# Designing an antibody Fv against a DUF4279 protein

The target is a DUF4279 domain-containing protein from Alphaproteobacteria.

Target sequence: MVEVRFTAASLRIIGEDLNVEEITSLLEVAPHRAMNKGDVEERPNGQKVVSRTGIWSRKVDRSSPANLDAQIAELLEPLPQNLSVWQLLTKRFRTEVFCGAFMLEGNEGLGLNPETLLALGSRGIALELDIYGPERTDHIAPLPHEFN

Starting Fv, with VH and VL each numbered sequentially: VH: DVQLQESGPSLVKPSQTLSLTCSVTGDDKMDVYLSWIRKFPGNRLEYMGYVINEVRKSYNPSLKSRISITRDTSKNQYYLDLNSVTTEDTATYYCANALFRYWGQGTLVTVSA VL: DIVLTQSPATLSVTPGNSVSLSCRASQSVGEVLHWYQQKSHESPRLLIKAADERASGIPSRFSGSGSGTDFTLSINSVETEDFGMYFCQQSKETPTTFGGGTKLEIK

Predicted complex (target, then binder):
Amino acid sequence: MVEVRFTAASLRIIGEDLNVEEITSLLEVAPHRAMNKGDVEERPNGQKVVSRTGIWSRKVDRSSPANLDAQIAELLEPLPQNLSVWQLLTKRFRTEVFCGAFMLEGNEGLGLNPETLLALGSRGIALELDIYGPERTDHIAPLPHEFN
Amino acid sequence: DVQLQESGPSLVKPSQTLSLTCSVTGDDKMDVYLSWIRKFPGNRLEYMGYVINEVRKSYNPSLKSRISITRDTSKNQYYLDLNSVTTEDTATYYCANALFRYWGQGTLVTVSA
Amino acid sequence: DIVLTQSPATLSVTPGNSVSLSCRASQSVGEVLHWYQQKSHESPRLLIKAADERASGIPSRFSGSGSGTDFTLSINSVETEDFGMYFCQQSKETPTTFGGGTKLEIK
Repeated sequence: MVEVRFTAASLRIIGEDLNVEEITSLLEVAPHRAMNKGDVEERPNGQKVVSRTGIWSRKVDRSSPANLDAQIAELLEPLPQNLSVWQLLTKRFRTEVFCGAFMLEGNEGLGLNPETLLALGSRGIALELDIYGPERTDHIAPLPHEFN
Repeated sequence: DVQLQESGPSLVKPSQTLSLTCSVTGDDKMDVYLSWIRKFPGNRLEYMGYVINEVRKSYNPSLKSRISITRDTSKNQYYLDLNSVTTEDTATYYCANALFRYWGQGTLVTVSA
Repeated sequence: DIVLTQSPATLSVTPGNSVSLSCRASQSVGEVLHWYQQKSHESPRLLIKAADERASGIPSRFSGSGSGTDFTLSINSVETEDFGMYFCQQSKETPTTFGGGTKLEIK
């Protein structure tokens, strides 16, 4: 079995008082997902779920091999560079880049360069990591190499 | 650049449904936050509602029982349907994209018996 | 709904003079108030976003200020192409609402 290391990244703005029109007008781009608190979301199976919070988010494609620096740069590129916009948002809402890191081959290192950290920090954007090691089921040892 | 153009009838009778199309063209193929706004005689603007791709729709509560905004993904077109119109629905109708930076040219719709 | 009240309804000005247009909200909109210009026979055009940030391509003679409930659009040295309607708009709360407009006309 061959496993591949990859990373996922999204920008999320979260809060019960979040208004999708407000966030979109301030950030100047359309979201990939957005809900006000109380909005009804219809799932593919026809079920309706009421959103318990406001959320505005954008995502980028997964990266294999892992490359969070590039993914974060891509997330931020279309967004305002004006820090006063970010101060307005971070005063009122939880603002974060949410990252999934899928570590499969014993590589436990994942770094961000100083430029990426500065870009997030200057905007007041938190970094949230959800790190997945190899599957929790036992790793089967490689088969003996007797055949070939 | 994005270009927006409204089309549809210029005259509708009371109690009928007003149906308009917004055609979106341009080099940008991004998902569009598409809004409908109308301007009444006397220059009052009213935000009618929006759609964000297949993500979210929202309507002005004053129109909620009468309005529908839909999208045809294959044609990059957006539709406004306003049911049960009266003479008070006479207005110039605009579509606009996210941030209202790009507006269509507007189409005057008169509701008259 | 948040009501935006614009004043004056009509403002007559000689080109070269400066003017200020007022927009007052019925409740706080923070800084999430935008300004639009609509000239005769044209579509509205975004001038100012988030109270004070000029939109791309807007001349520096336009400026915005204010927060909360009181907002001002200033036009320094009005030019002949500036005549038309000016609207404020809030996007702090649903539904998004517009002011009644101020007509800027030649004196």

All structures and changes in binding described here are computed predictions, not measurements.

## The VL loops

VL Lys92, in CDR-L3, rests against target Glu22 but also sits near the positive charge of target Arg92. Would the VL K92H variant hurt the binder's modelled grip?

Prediction: No, it would improve it greatly. Histidine keeps the packing and hydrogen-bonds to target Glu22, with a backbone hydrogen bond to target Asn19. Other contacts appear too, including a salt bridge from VH Arg101 to target Glu28. Trading charge repulsion for hydrogen bonds probably explains the gain. This variant becomes the baseline.

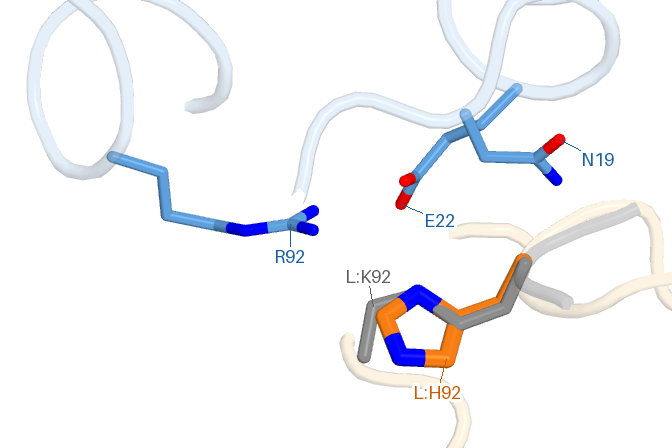
VL K92H, with the old side chain in gray, the new one in orange, and target Asn19, Glu22 and Arg92 in blue. Here and below, any dashes link polar atoms that lie close in one sampled model; the description keeps to bonds found in a majority of the models.

VL Val32, in CDR-L1, lies against target Glu22 and Leu26. Does VL V32I compromise predicted recognition?

Prediction: No, recognition is about the same. Isoleucine touches the same residues, so its extra carbon seems to add little. Valine stays.

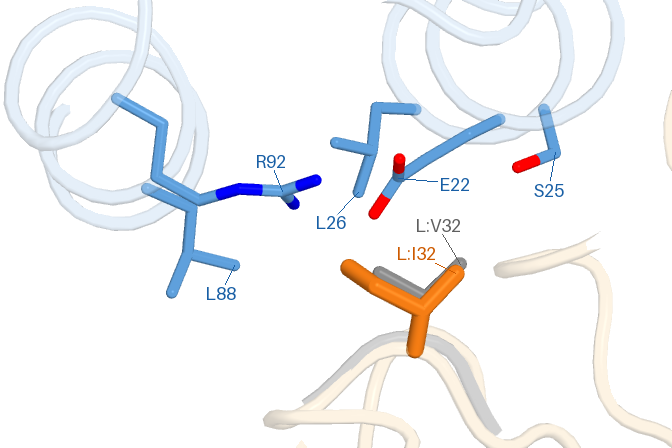
VL V32I beside target Glu22, Ser25 and Leu26.

VL Glu53, in CDR-L2, packs against and hydrogen-bonds to target Asn82, close to the like charge of target Glu28. Is the VL E53P variant expected to bind more tightly than the baseline?

Prediction: No; binding is weaker. Proline only grazes target Asn82 and Ser84, and VL Lys49 loses its bonds to target Glu28 and the Leu26 backbone. These losses likely outweigh any relief from repulsion.

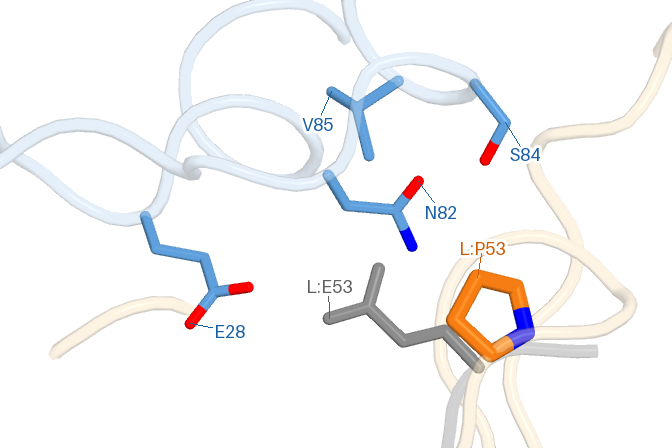
VL E53P near target Glu28, Asn82 and Ser84.

## CDR-H3 and CDR-L2

VH Leu99, in CDR-H3, leans on target Ser25. Would the VH L99S variant loosen the predicted grip?

Prediction: No, binding should hold steady. Serine contacts target Glu28 instead, suggesting that a large hydrophobic side chain is optional here. The baseline keeps leucine.

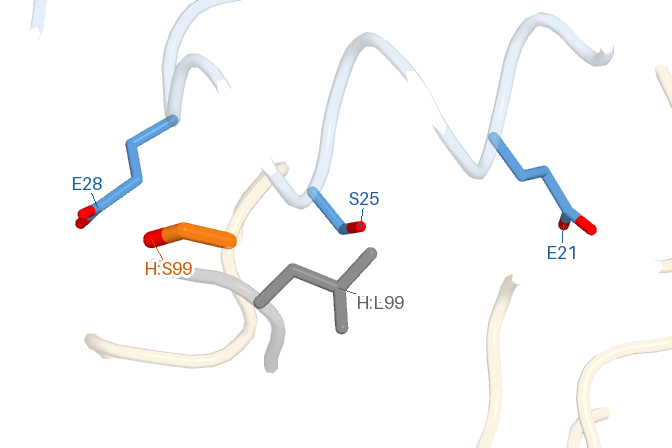
VH L99S with target Glu21, Ser25 and Glu28.

Next door, VH Phe100 makes no consistent contact with the target. Does VH F100Y compromise modelled recognition?

Prediction: No, recognition is essentially unaffected. Tyrosine just brushes target Glu21, apparently too lightly to matter, and is not adopted.

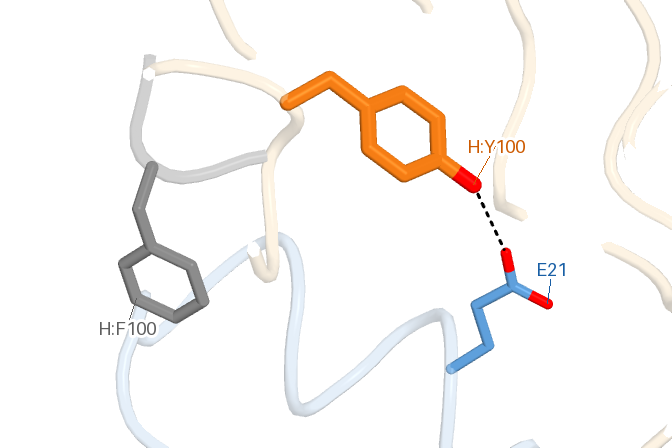
VH F100Y near target Glu21, with the old binder overlaid on the new pose.

Back in CDR-L2, VL Glu53 still holds target Asn82 through both packing and a hydrogen bond. Is the VL E53S variant predicted to bind more tightly than the baseline?

Prediction: No; it binds more weakly. Serine keeps a hydrogen bond to target Asn82 but loses the packing. Since proline also gives up that close contact, glutamate's reach may be what counts. Glutamate stays.

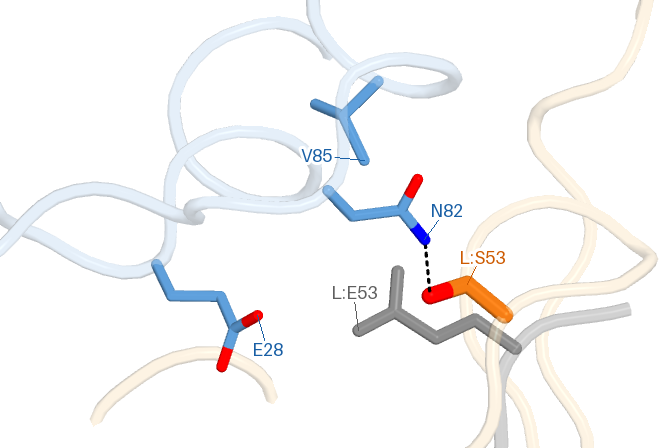
VL E53S beside target Glu28, Asn82 and Val85.

## Around target Arg92 and Glu28

VL Gly30, in CDR-L1, has no side chain and no lasting target contact. Would the VL G30Y variant hurt the computed grip?

Prediction: No, it would improve it. Tyrosine lies against target Arg92, which also gains a hydrogen bond from VL His92. Aromatic rings pair well with arginine's flat, charged end, which plausibly outweighs the hydrogen bonds lost elsewhere in CDR-L3. The baseline now carries VL K92H and G30Y.

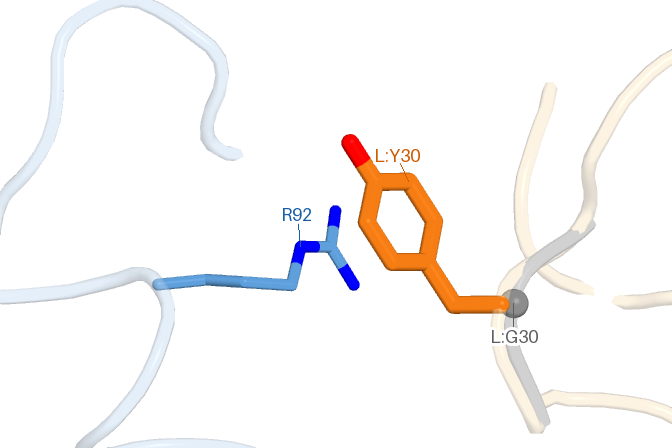
VL G30Y next to target Arg92.

VH Arg101, in CDR-H3, presses against target Glu28 and forms a salt bridge with it. Does VH R101H compromise predicted recognition?

Prediction: Yes, recognition is compromised. Histidine finds no stable contact, and VH Val55 loses its packing with target His32 and Arg33. Shorter and mostly neutral, histidine probably lacks the reach and charge to replace arginine, which stays.

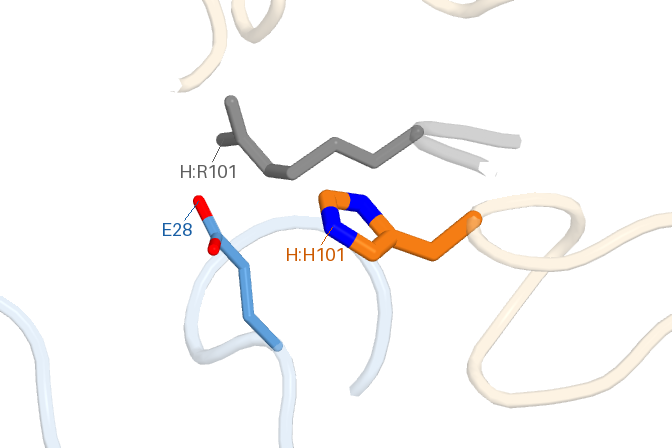
VH R101H with target Glu28.

VL His92 packs against target Glu22 and hydrogen-bonds with target Asn19, Glu22 and Arg92. Is the VL H92K variant, which restores the starting residue, expected to bind more tightly than the baseline?

Prediction: No; binding is far weaker. Lysine only skims target Asp17, Asn19 and Arg92, and VL Thr94 loses its hydrogen bond to target Glu21. The reversal supports the idea that a positive charge fits poorly beside target Arg92. Histidine is retained.

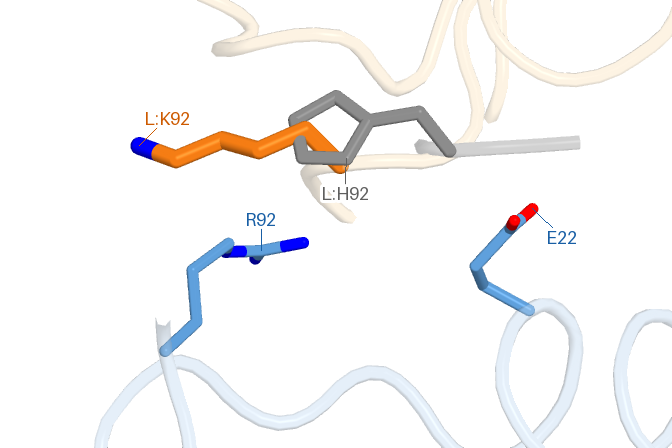
VL H92K beside target Glu22 and Arg92.

VL Glu31, in CDR-L1, rests on target Leu88. Would the VL E31Y variant hurt the modelled grip?

Prediction: Yes, it would weaken binding greatly. Tyrosine reaches both target Leu26 and Leu88, but VL Tyr30 loses its packing with target Arg92, as does VH Val55 with target His32 and Arg33. A second large ring in this loop may disrupt more useful contacts than it makes. Glutamate stays.

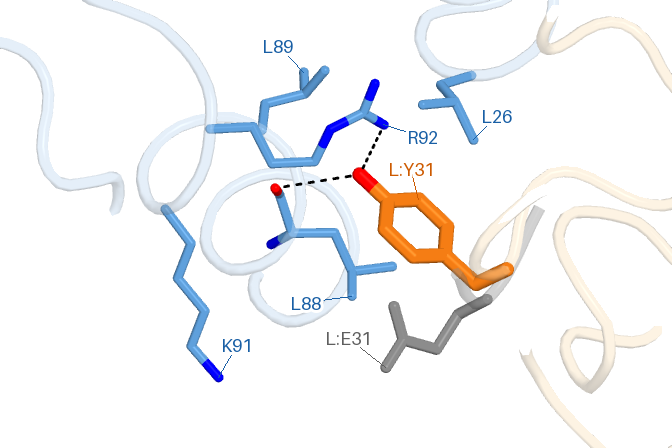
VL E31Y among target Leu26, Leu88, Lys91 and Arg92.

## CDR-H1 and CDR-H2

VH Asp31, in CDR-H1, makes only glancing contact with target Ala30. Does VH D31E compromise computed recognition?

Prediction: No, recognition is much the same. The longer glutamate hydrogen-bonds to target His32, and the contacts do not explain why this brings no benefit. The baseline is unchanged.

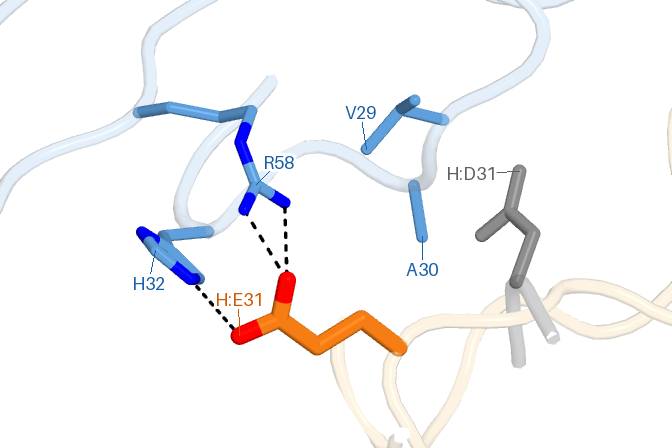
VH D31E near target Ala30 and His32, with the old binder overlaid on the new pose.

VH Tyr33 sits against target Thr24. Is the VH Y33N variant predicted to bind more tightly than the baseline?

Prediction: No, binding is essentially unchanged. Asparagine lightly touches target Thr24, Val29 and Ala30. Elsewhere, VL Glu31 gains a salt bridge to target Lys91 while VL Thr94 loses its bond to target Glu21, so gains and losses may cancel. Tyrosine stays.

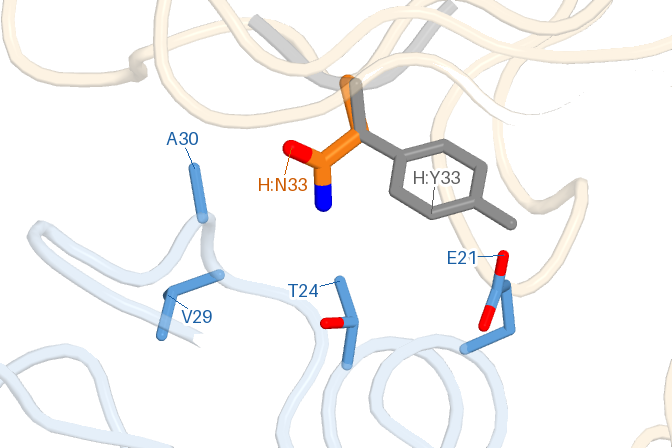
VH Y33N with target Thr24, Val29 and Ala30.

VH Val55, in CDR-H2, nestles against target His32 and Arg33. Would the VH V55I variant weaken the predicted grip?

Prediction: No, binding should hold steady. Isoleucine extends the contact to target Pro31, seemingly too small an addition to count. The substitution is not carried forward.

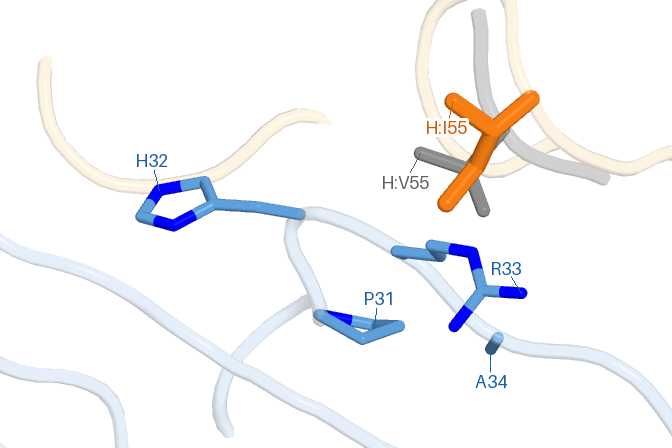
VH V55I alongside target Pro31, His32 and Arg33.

VH Arg56 lies against target Val20 and forms a salt bridge with target Asp39. Does VH R56W compromise modelled recognition?

Prediction: Yes, severely. Tryptophan settles against target Arg33, Met35 and Glu41 instead, and the binder shifts, with VH Tyr33, Tyr50 and Ile52 all losing their former packing. The salt bridge may anchor this side of the interface, though the ring's bulk could also drive the shift. Arginine stays.

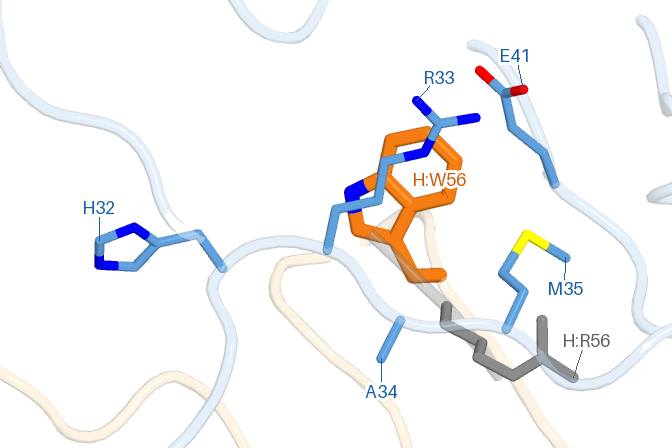
VH R56W near target Arg33, Met35 and Glu41, with the old binder overlaid on the new pose.

## CDR-L3 and CDR-L1

VL Thr94 hydrogen-bonds to target Asn19 and Glu21. Is the VL T94S variant expected to bind more tightly than the baseline?

Prediction: No, binding is about the same. Serine makes the same bonds, suggesting that the hydroxyl matters more than threonine's methyl group. The baseline keeps threonine.

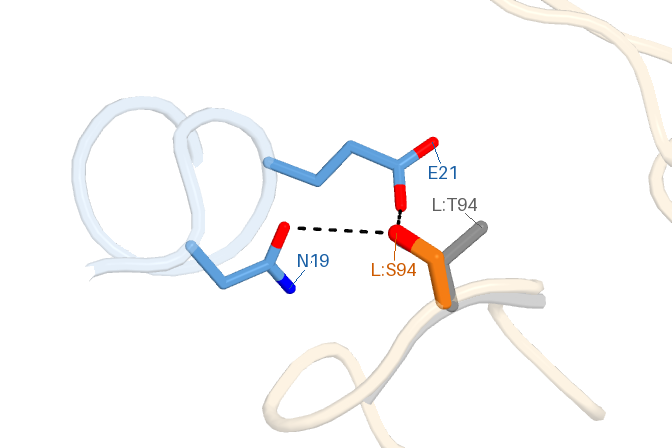
VL T94S with target Asn19 and Glu21.

VL Tyr30 rests against target Arg92. Would the VL Y30W variant hurt the computed grip?

Prediction: No, binding should hold steady. Tryptophan covers target Lys91 as well as Arg92, and VL Glu31 gains a salt bridge to that lysine. Either ring seems to supply the useful arginine contact, and tyrosine stays.

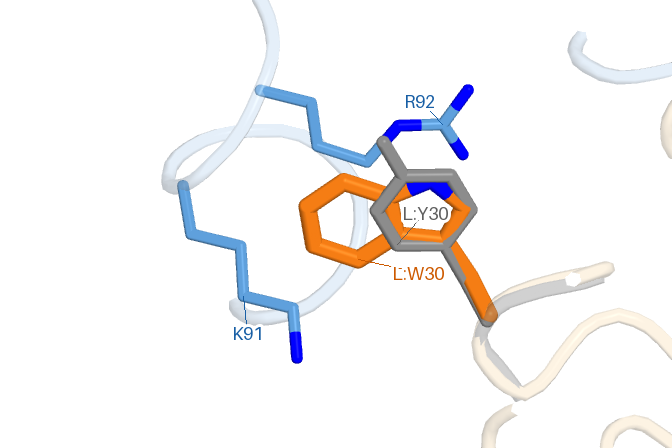
VL Y30W beside target Lys91 and Arg92.

## The whole interface

The best design carries two substitutions, VL K92H and VL G30Y. It is predicted to bind far better than the starting Fv, and its interface is modelled with confidence.

Final Fv: VH: DVQLQESGPSLVKPSQTLSLTCSVTGDDKMDVYLSWIRKFPGNRLEYMGYVINEVRKSYNPSLKSRISITRDTSKNQYYLDLNSVTTEDTATYYCANALFRYWGQGTLVTVSA VL: DIVLTQSPATLSVTPGNSVSLSCRASQSVYEVLHWYQQKSHESPRLLIKAADERASGIPSRFSGSGSGTDFTLSINSVETEDFGMYFCQQSHETPTTFGGGTKLEIK

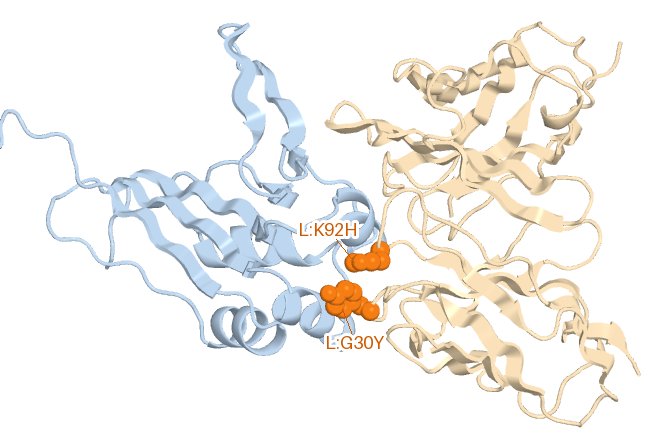
The final complex, with the target in pale blue, the binder in pale orange, and the VL G30Y and K92H side chains as orange spheres.

Around target Arg92, the predictions favor an aromatic ring at VL 30 and histidine at VL 92, where it also bonds with target Asn19 and Glu22. They favor long, positive arginines at VH 56 and VH 101, paired with target Asp39 and Glu28 respectively, and glutamates at VL 53 and VL 31, facing target Asn82 and Leu88. Either small hydroxyl side chain serves at VL 94. VL 32 and VH 31, 33, 55, 99 and 100 each tolerate the one substitution tried, without predicted benefit.

The predictions argue against lysine at VL 92, tyrosine at VL 31, proline or serine at VL 53, tryptophan at VH 56 and histidine at VH 101. On this target, added bulk appears to help where it fills an unused position beside target Arg92, and to hurt where it costs a salt bridge or a neighbor's contact.